# Reworking a minibinder against D,D-heptose 1,7-bisphosphate phosphatase

The target is D,D-heptose 1,7-bisphosphate phosphatase from Selenomonadaceae.

Target sequence: MVVILHTENKKAVFFDRDGTLNVDIHYLHRPEDFIWIEGAKEAIKYVNDRGYLAILVTNQSGIARGYYPEEDVRKVYDWMNAELARIGAHLDALFFCPHHPEGKAPVYTKVCDCRKPATGMIDRACEQYRIDRSKSYFVGDSDGDMECAKRAGLTGLPYKSGSLLACVKDRL

The site is mostly loop. It offers hydrophobic side chains (V23, I25, I35, I37), rings (H26, Y27, Y67) and accessible backbone, with acidic E32 and D33 on a short helical stretch.

Starting binder: QDLEERAHALMIELVRALKKAKNPREREEAVMTFISRAMALLSDHGEGDEAARREAAEIYPVFMEAVRKLLAQFSASSHNQ

A model of the two together, with the target as the first chain:
């Protein structure tokens, strides 16, 4: 059997969640409390239309603090994708860090390799999806996101205010 | 129950009240209710020792900034009556 193999490194835009895609109300874990940042859904659609994987990467220390289970992070993600689908957009993957060095739950209370600015979530996504870091971006609102992007070999796109679409569109 | 959990619960009450509000007057009422309850919470917590008072003083501006950002999203995104 003759097989023609095409191996192609993908390009991605990694998104922080809280403060970038949604208003950060601290420890958000339920869809009913989620409020989209202006232009966030449209920014994801723009990323989709340009052939980038759209990958969510988020620190979720509320899990380590005992405020909510890991399952709630997945529920919010699935709800986000249902909302995005209404405009023909989607997120391709979710990576989250449930750890914190000062947590309450012992299994989550530790120093880890995945809590941003450490790059473990990016590293796993790049391995799993064969991502070319040099063609990829990280959109986030914090210094920790920008440091994570730098360490991971991604171009950091800081978001401050206003429409996320306008910010992303001008900078890709 | 620690201060962060209690403050988070108030933020959730505000978000839900803002989503239910049908007009600017109801939004203003939701914000004023939140401010009243947040001040009571911080005052009650601040009656503890010096560490408790410091904690209350540090969390207040963080929560007020989050409220400000939250209201900006309602102003920017909706005129649905």
């Amino acid at each position: 059997m003759v097989v023609i193999l095409h191996t192609e490194n993908k390009k991605a835009v990694f998104f922080d969640r809280d403060g970038t895609l949604n208003v950060d109300i601290h420890y958000l874990h339920r869809p009913e409390d989620f409020i989209w940042i202006e232009g966030a859904k449209e920014a994801i659609k723009y990323v989709n239309d340009r052939g980038y994987l759209a990958i969510l990467v988020t620190n979720q220390s509320g899990i380590a603090r005992g405020y909510y289970p890991e399952e709630d992070v997945r529920k919010v993600y699935d709800w986000m994708n249902a909302e995005l689908a209404r405009i023909g957009a989607h997120l391709d993957a979710l990576f989250f860090c449930p750890h914190h060095p000062e947590g309450k739950a012992p299994v989550y209370t530790k120093v880890c390799d995945c809590r941003k600015p450490a790059t473990g979530m990016i590293d796993r996504a790049c391995e799993q999806y064969r991502i070319d870091r040099s063609k990829s971006y990280f959109v986030g609102d914090s210094d920790g996101d920008m440091e994570c992007a730098k360490r991971a070999g991604l171009t950091g796109l800081p978001y401050k205010s206003g429409s996320l679409l306008a910010c992303v569109k001008d900078r890709l | 129950q620690d201060l962060e959990e209690r403050a988070h619960a108030l933020m959730i009450e505000l978000v839900r009240a803002l989503k239910k509000a049908k007009n600017p007057r109801e939004r203003e009422e939701a914000v004023m209710t939140f401010i009243s309850r947040a001040m009571a919470l911080l005052s009650d917590h601040g009656e503890g020792d010096e560490a408790a008072r410091r904690e209350a003083a540090e969390i207040y501006p963080v929560f007020m900034e989050a409220v400000r950002k939250l209201l900006a999203q309602f102003s920017a995104s909706s005129h649905n009556q």

This 81-residue minibinder meets the site mainly through helices 1 and 3. Each step makes one or more swaps in the current lead, the best binder so far, and is compared with it. All structures and changes in binding here come from computation, with nothing measured.

## Step 1: R16N

R16N is expected to hurt. On helix 1, R16 forms a salt bridge with target D33 while sitting near the like charge of target R30. With asparagine, the binder cannot be placed reliably. Asparagine's poor fit in helices is one possible cause. The starting design stays.

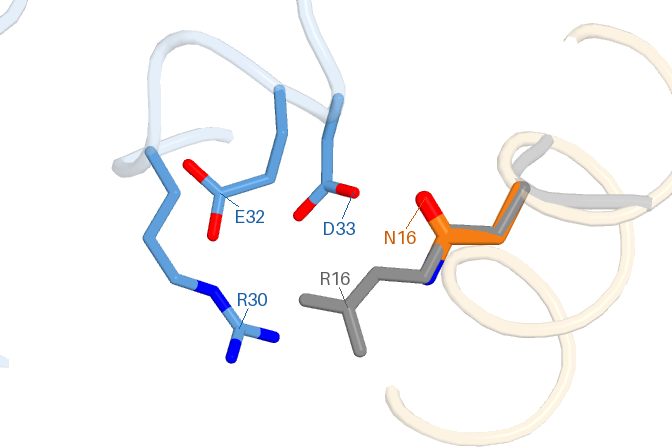
R16N overlaid on the earlier pose near target R30, E32 and D33, with the old side chain gray, the new one orange and target residues blue. These views use one predicted model apiece and draw its polar contacts as dashes; the description keeps to bonds found in a majority of the models.

## Step 2: I12F + L70E + F74K + A76L

This set is expected to reduce affinity and is dropped. In the current lead, I12 rests against target D33, while L70 and F74 on helix 3 cover target V23 and I35, and A76 grazes target E38. The variant has no dependable binding geometry. Putting charges against hydrophobic partners plausibly costs something, though no swap is isolated.

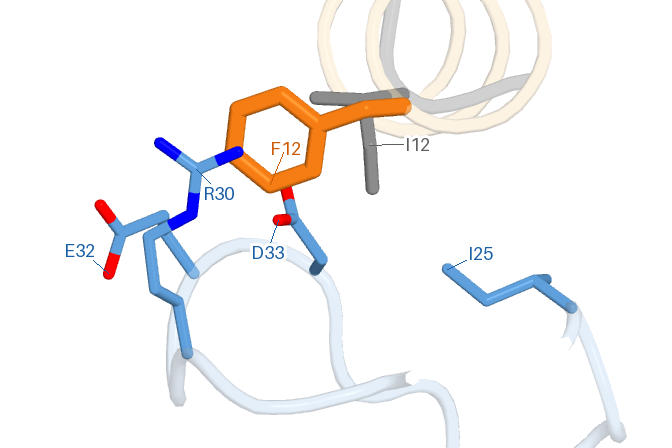
I12F superimposed on the earlier pose, beside target I25, R30, E32 and D33.

## Step 3: K19Q

Lower affinity is expected from K19Q. The helix 1 lysine hydrogen-bonds to the backbone of target E32 and F34 and leans on target I35. Glutamine is shorter and neutral, so it may serve that backbone less well, but the variant's placement is too uncertain to tell. K19 stays.

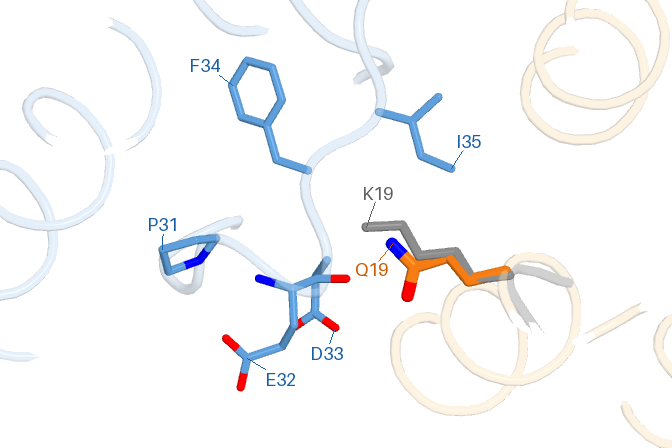
K19Q laid over the earlier pose, with target residues P31 through I35.

## Step 4: I12V

I12V is expected to help. Valine keeps the contact with target D33 using one less carbon. Elsewhere, binder M11 picks up target H26, and binder K19 loses its bond to the target F34 backbone. The smaller side chain may let helix 1 settle differently. This becomes the current lead.

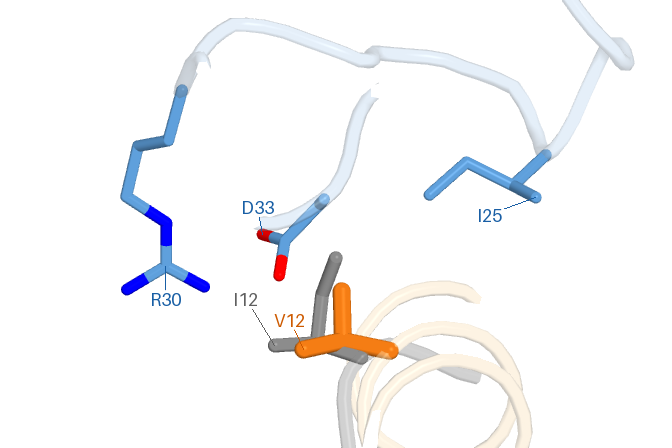
I12V beside target I25, R30 and D33.

## Step 5: R16K + V62S

The pair is expected to leave affinity about the same and is not kept. K16 has no lasting contact, giving up both the bridge to target D33 and the closeness to target R30, which may offset each other. On helix 3, S62 hydrogen-bonds to target H26 where valine packed. Binder M11 and V15 lose their contacts with target H26 and D33, respectively.

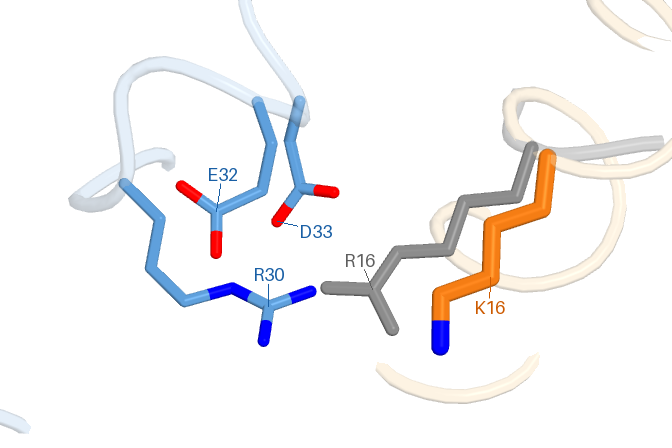
R16K near target R30, E32 and D33.

## Step 6: E4M + M11N

Together these are expected to hurt badly, so the current lead stands. On helix 1, E4 hydrogen-bonds to and lies against target Y27 and pairs with target R65, while M11 covers target I25 and H26. No trustworthy complex emerges for the variant. Short, polar asparagine seems a poor substitute against an isoleucine, but E4M may contribute too.

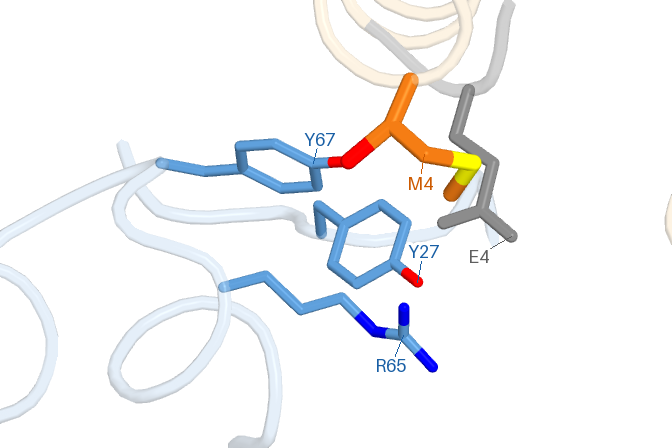
E4M with target Y27, R65 and Y67.

## Step 7: M11I + K69I

A large loss of affinity is expected here, and neither swap is kept. Binder K69, on helix 3, only brushes target V23 and K160, whereas M11 sits against target I25 and H26. The variant's position is unresolved. Branched isoleucine may lack the reach and flexibility of methionine, although the pairing leaves the blame uncertain.

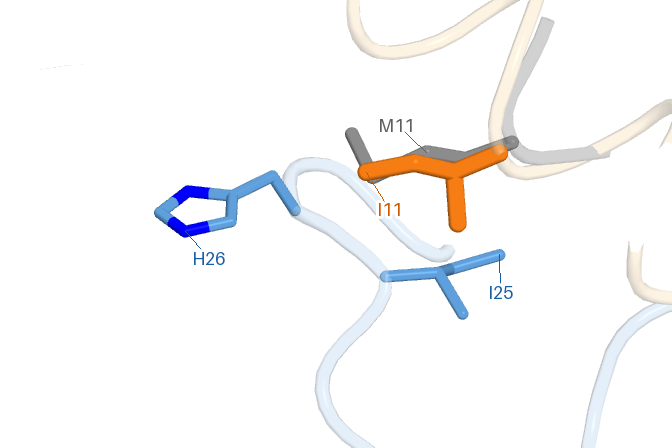
M11I next to target I25 and H26.

## Step 8: R16Y

R16Y is expected to make little difference, and arginine stays. Tyrosine finds no stable partner, so the salt bridge to target D33 looks dispensable in this design. That suggests step 1 reflects something about asparagine, or the earlier sequence, beyond the lost charge.

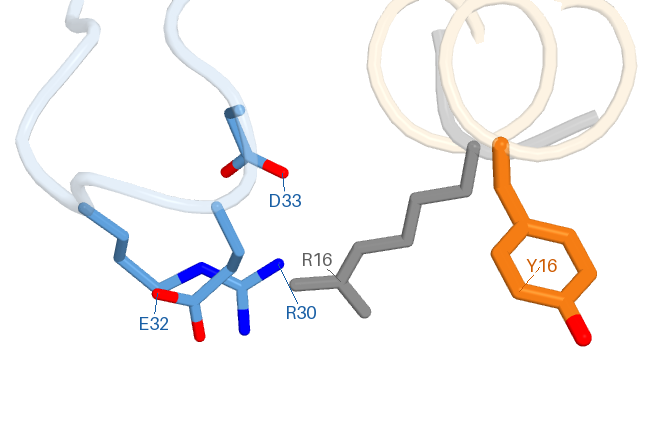
R16Y near target R30, E32 and D33.

## Step 9: E5M

E5M is expected to enhance affinity and is carried forward. This helix 1 position lies against target Y67 both before and after. The likely gain is chemical: a flexible, nonpolar thioether suits an aromatic ring better than a carboxylate does.

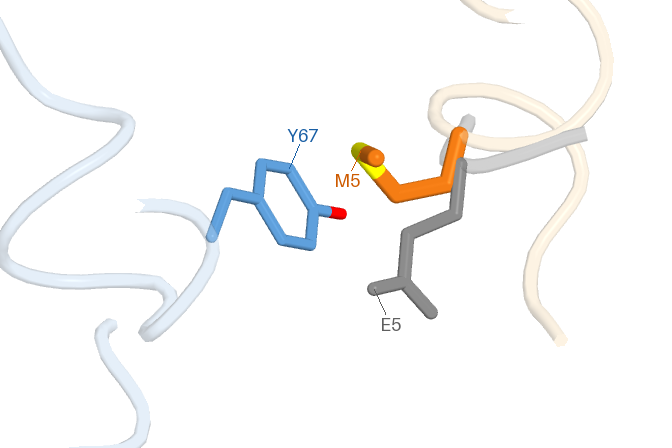
E5M beside target Y67.

## Step 10: H8F

This swap is expected to reduce affinity sharply. H8, on helix 1, hydrogen-bonds to the backbone of target H26. Phenylalanine contacts target H26 and Y27 but cannot make that bond, which probably leaves a backbone group unsatisfied. Binder K19 regains the target F34 backbone, and binder Q73 loses target I35. Histidine stays.

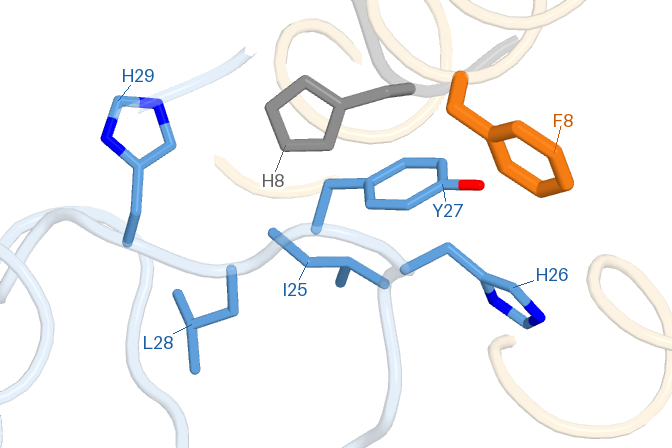
H8F along target residues I25 through H29.

## Step 11: E4P + F63M

The combination is expected to help and becomes the current lead. P4 trades glutamate's contacts with target Y27 and R65 for packing against target Y67. Binder M5 also gains target Y27, and binder H8 gains target I25. Proline is often tolerated at the start of a helix and pairs well with tyrosine rings. Position 63 on helix 3 has no persistent target contact either way, but could contribute indirectly.

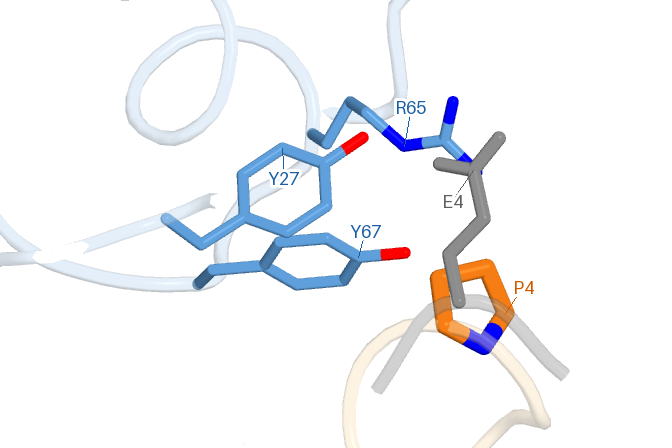
E4P with target Y27, R65 and Y67.

## Step 12: D2K + Q73L

These swaps are expected to hurt considerably and are discarded. Binder loop residue D2 hydrogen-bonds to and rests on target Y67, which K2 hardly reaches. On helix 3, Q73 contacts target V23, I35 and I37 and bonds to the E38 backbone, while L73 merely lies against E38. Binder P4 and H8 gain target Y27 and H29, respectively, and binder V15 loses target I25. Either lost hydrogen bond could help explain the drop.

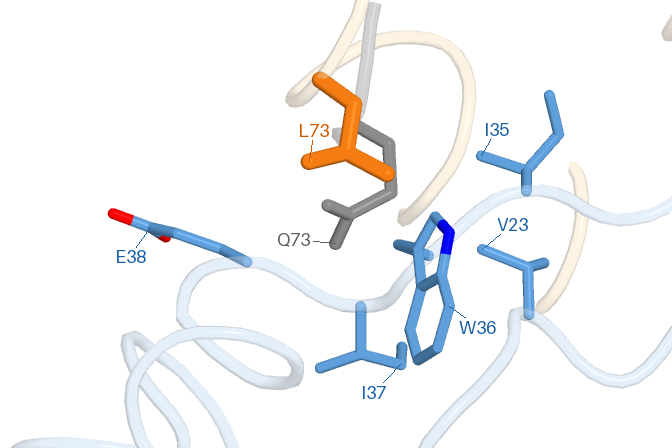
Q73L among target V23, I35, I37 and E38.

## Step 13: V15I + K19R + E47K + V62K

This group is expected to enhance affinity, and all of it joins the current lead. On helix 1, I15 keeps target I25 and I35 and adds D33. R19 bonds to the backbone of target E32 and F34, where lysine reached only E32. K62 still rests on target H26, K47 on helix 2 has no regular partner, and binder P4 gains target Y27. Fuller packing and arginine's extra hydrogen-bond donors are plausible causes, but the credit cannot be divided.

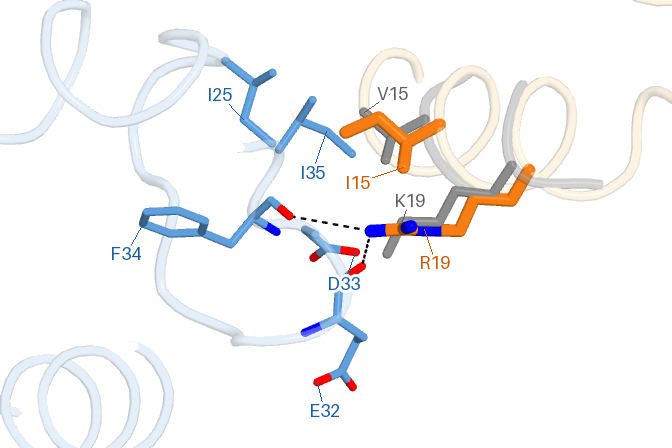
V15I and K19R with target I25 and E32 through I35.

## Step 14: A72H

No appreciable change in affinity is expected from A72H. Histidine adds a hydrogen bond from helix 3 to target E38, where alanine had no consistent contact. Such a bond may do little more than replace one to water. Alanine stays.

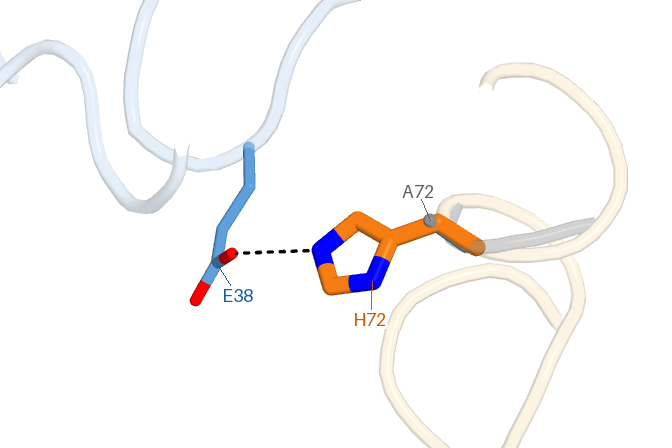
A72H beside target E38.

## Step 15: D2N + V12L + L70I + Q73K

The set is expected to reduce affinity greatly and is rejected. N2 keeps the hydrogen bond to target Y67 but loses the packing. L12 adds target I25, and I70 retains target V23 and I35. K73 holds target I35 but loses I37 and the E38 backbone bond.

Elsewhere, binder H8 and I59 gain packing with target H26, and R16 regains its bridge to target D33. Binder P4, K62 and K69 lose target Y67, H26 and V23, respectively. As in step 12, positions 2 and 73 are suspects, though they never change separately.

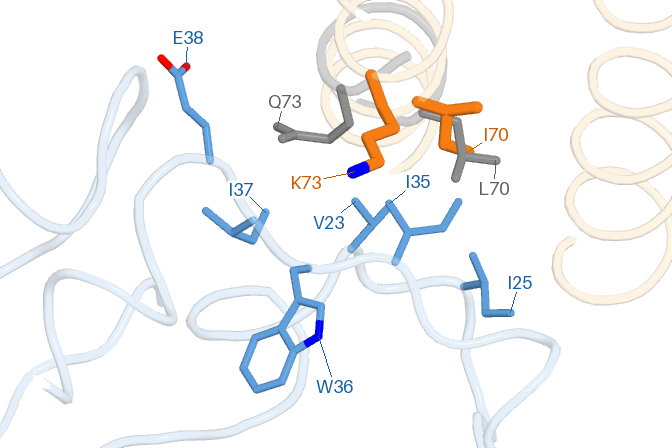
Q73K and L70I near target V23, I35, I37 and E38.

## The resulting design

The best design is the one from step 13, predicted to bind far better than the start. It carries E4P + M5 in place of E5 at the start of helix 1, along with I12V + V15I + K19R + E47K + V62K + F63M, and its interface is modelled with confidence.

Final sequence: QDLPMRAHALMVELIRALRKAKNPREREEAVMTFISRAMALLSDHGKGDEAARREAAEIYPKMMEAVRKLLAQFSASSHNQ

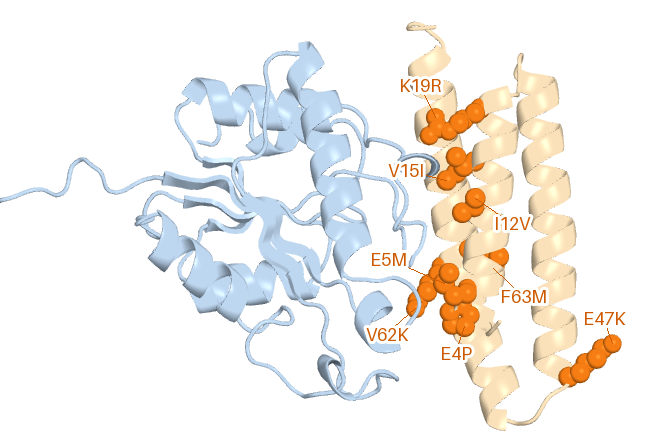
The final complex, with the target pale blue, the binder pale orange and side chains that differ from the start as orange spheres.

## What this target wants

The predictions favor nonpolar packing combined with hydrogen bonds to the target's backbone. On binder helix 1, that means P4 and M5 against target Y27 and Y67, flexible M11 on target I25, compact V12 by target D33, and I15 spanning target I25 and I35. On helix 3, hydrophobic L70 and F74 cover the target's V23 and I35 patch.

The favored polar anchors are binder H8, R19 and Q73, which bond to target backbone at I25 and H26, E32 and F34, and E38, respectively, with binder D2 engaging target Y67. The evidence is clearest for H8.

The predictions argue against phenylalanine at binder position 8, asparagine at 16 and glutamine at 19. From grouped swaps only, they also discourage replacing M11, changing D2 and Q73, or putting charges at 70 and 74. A salt bridge from position 16 or an added hydrogen bond from 72 is expected to offer little.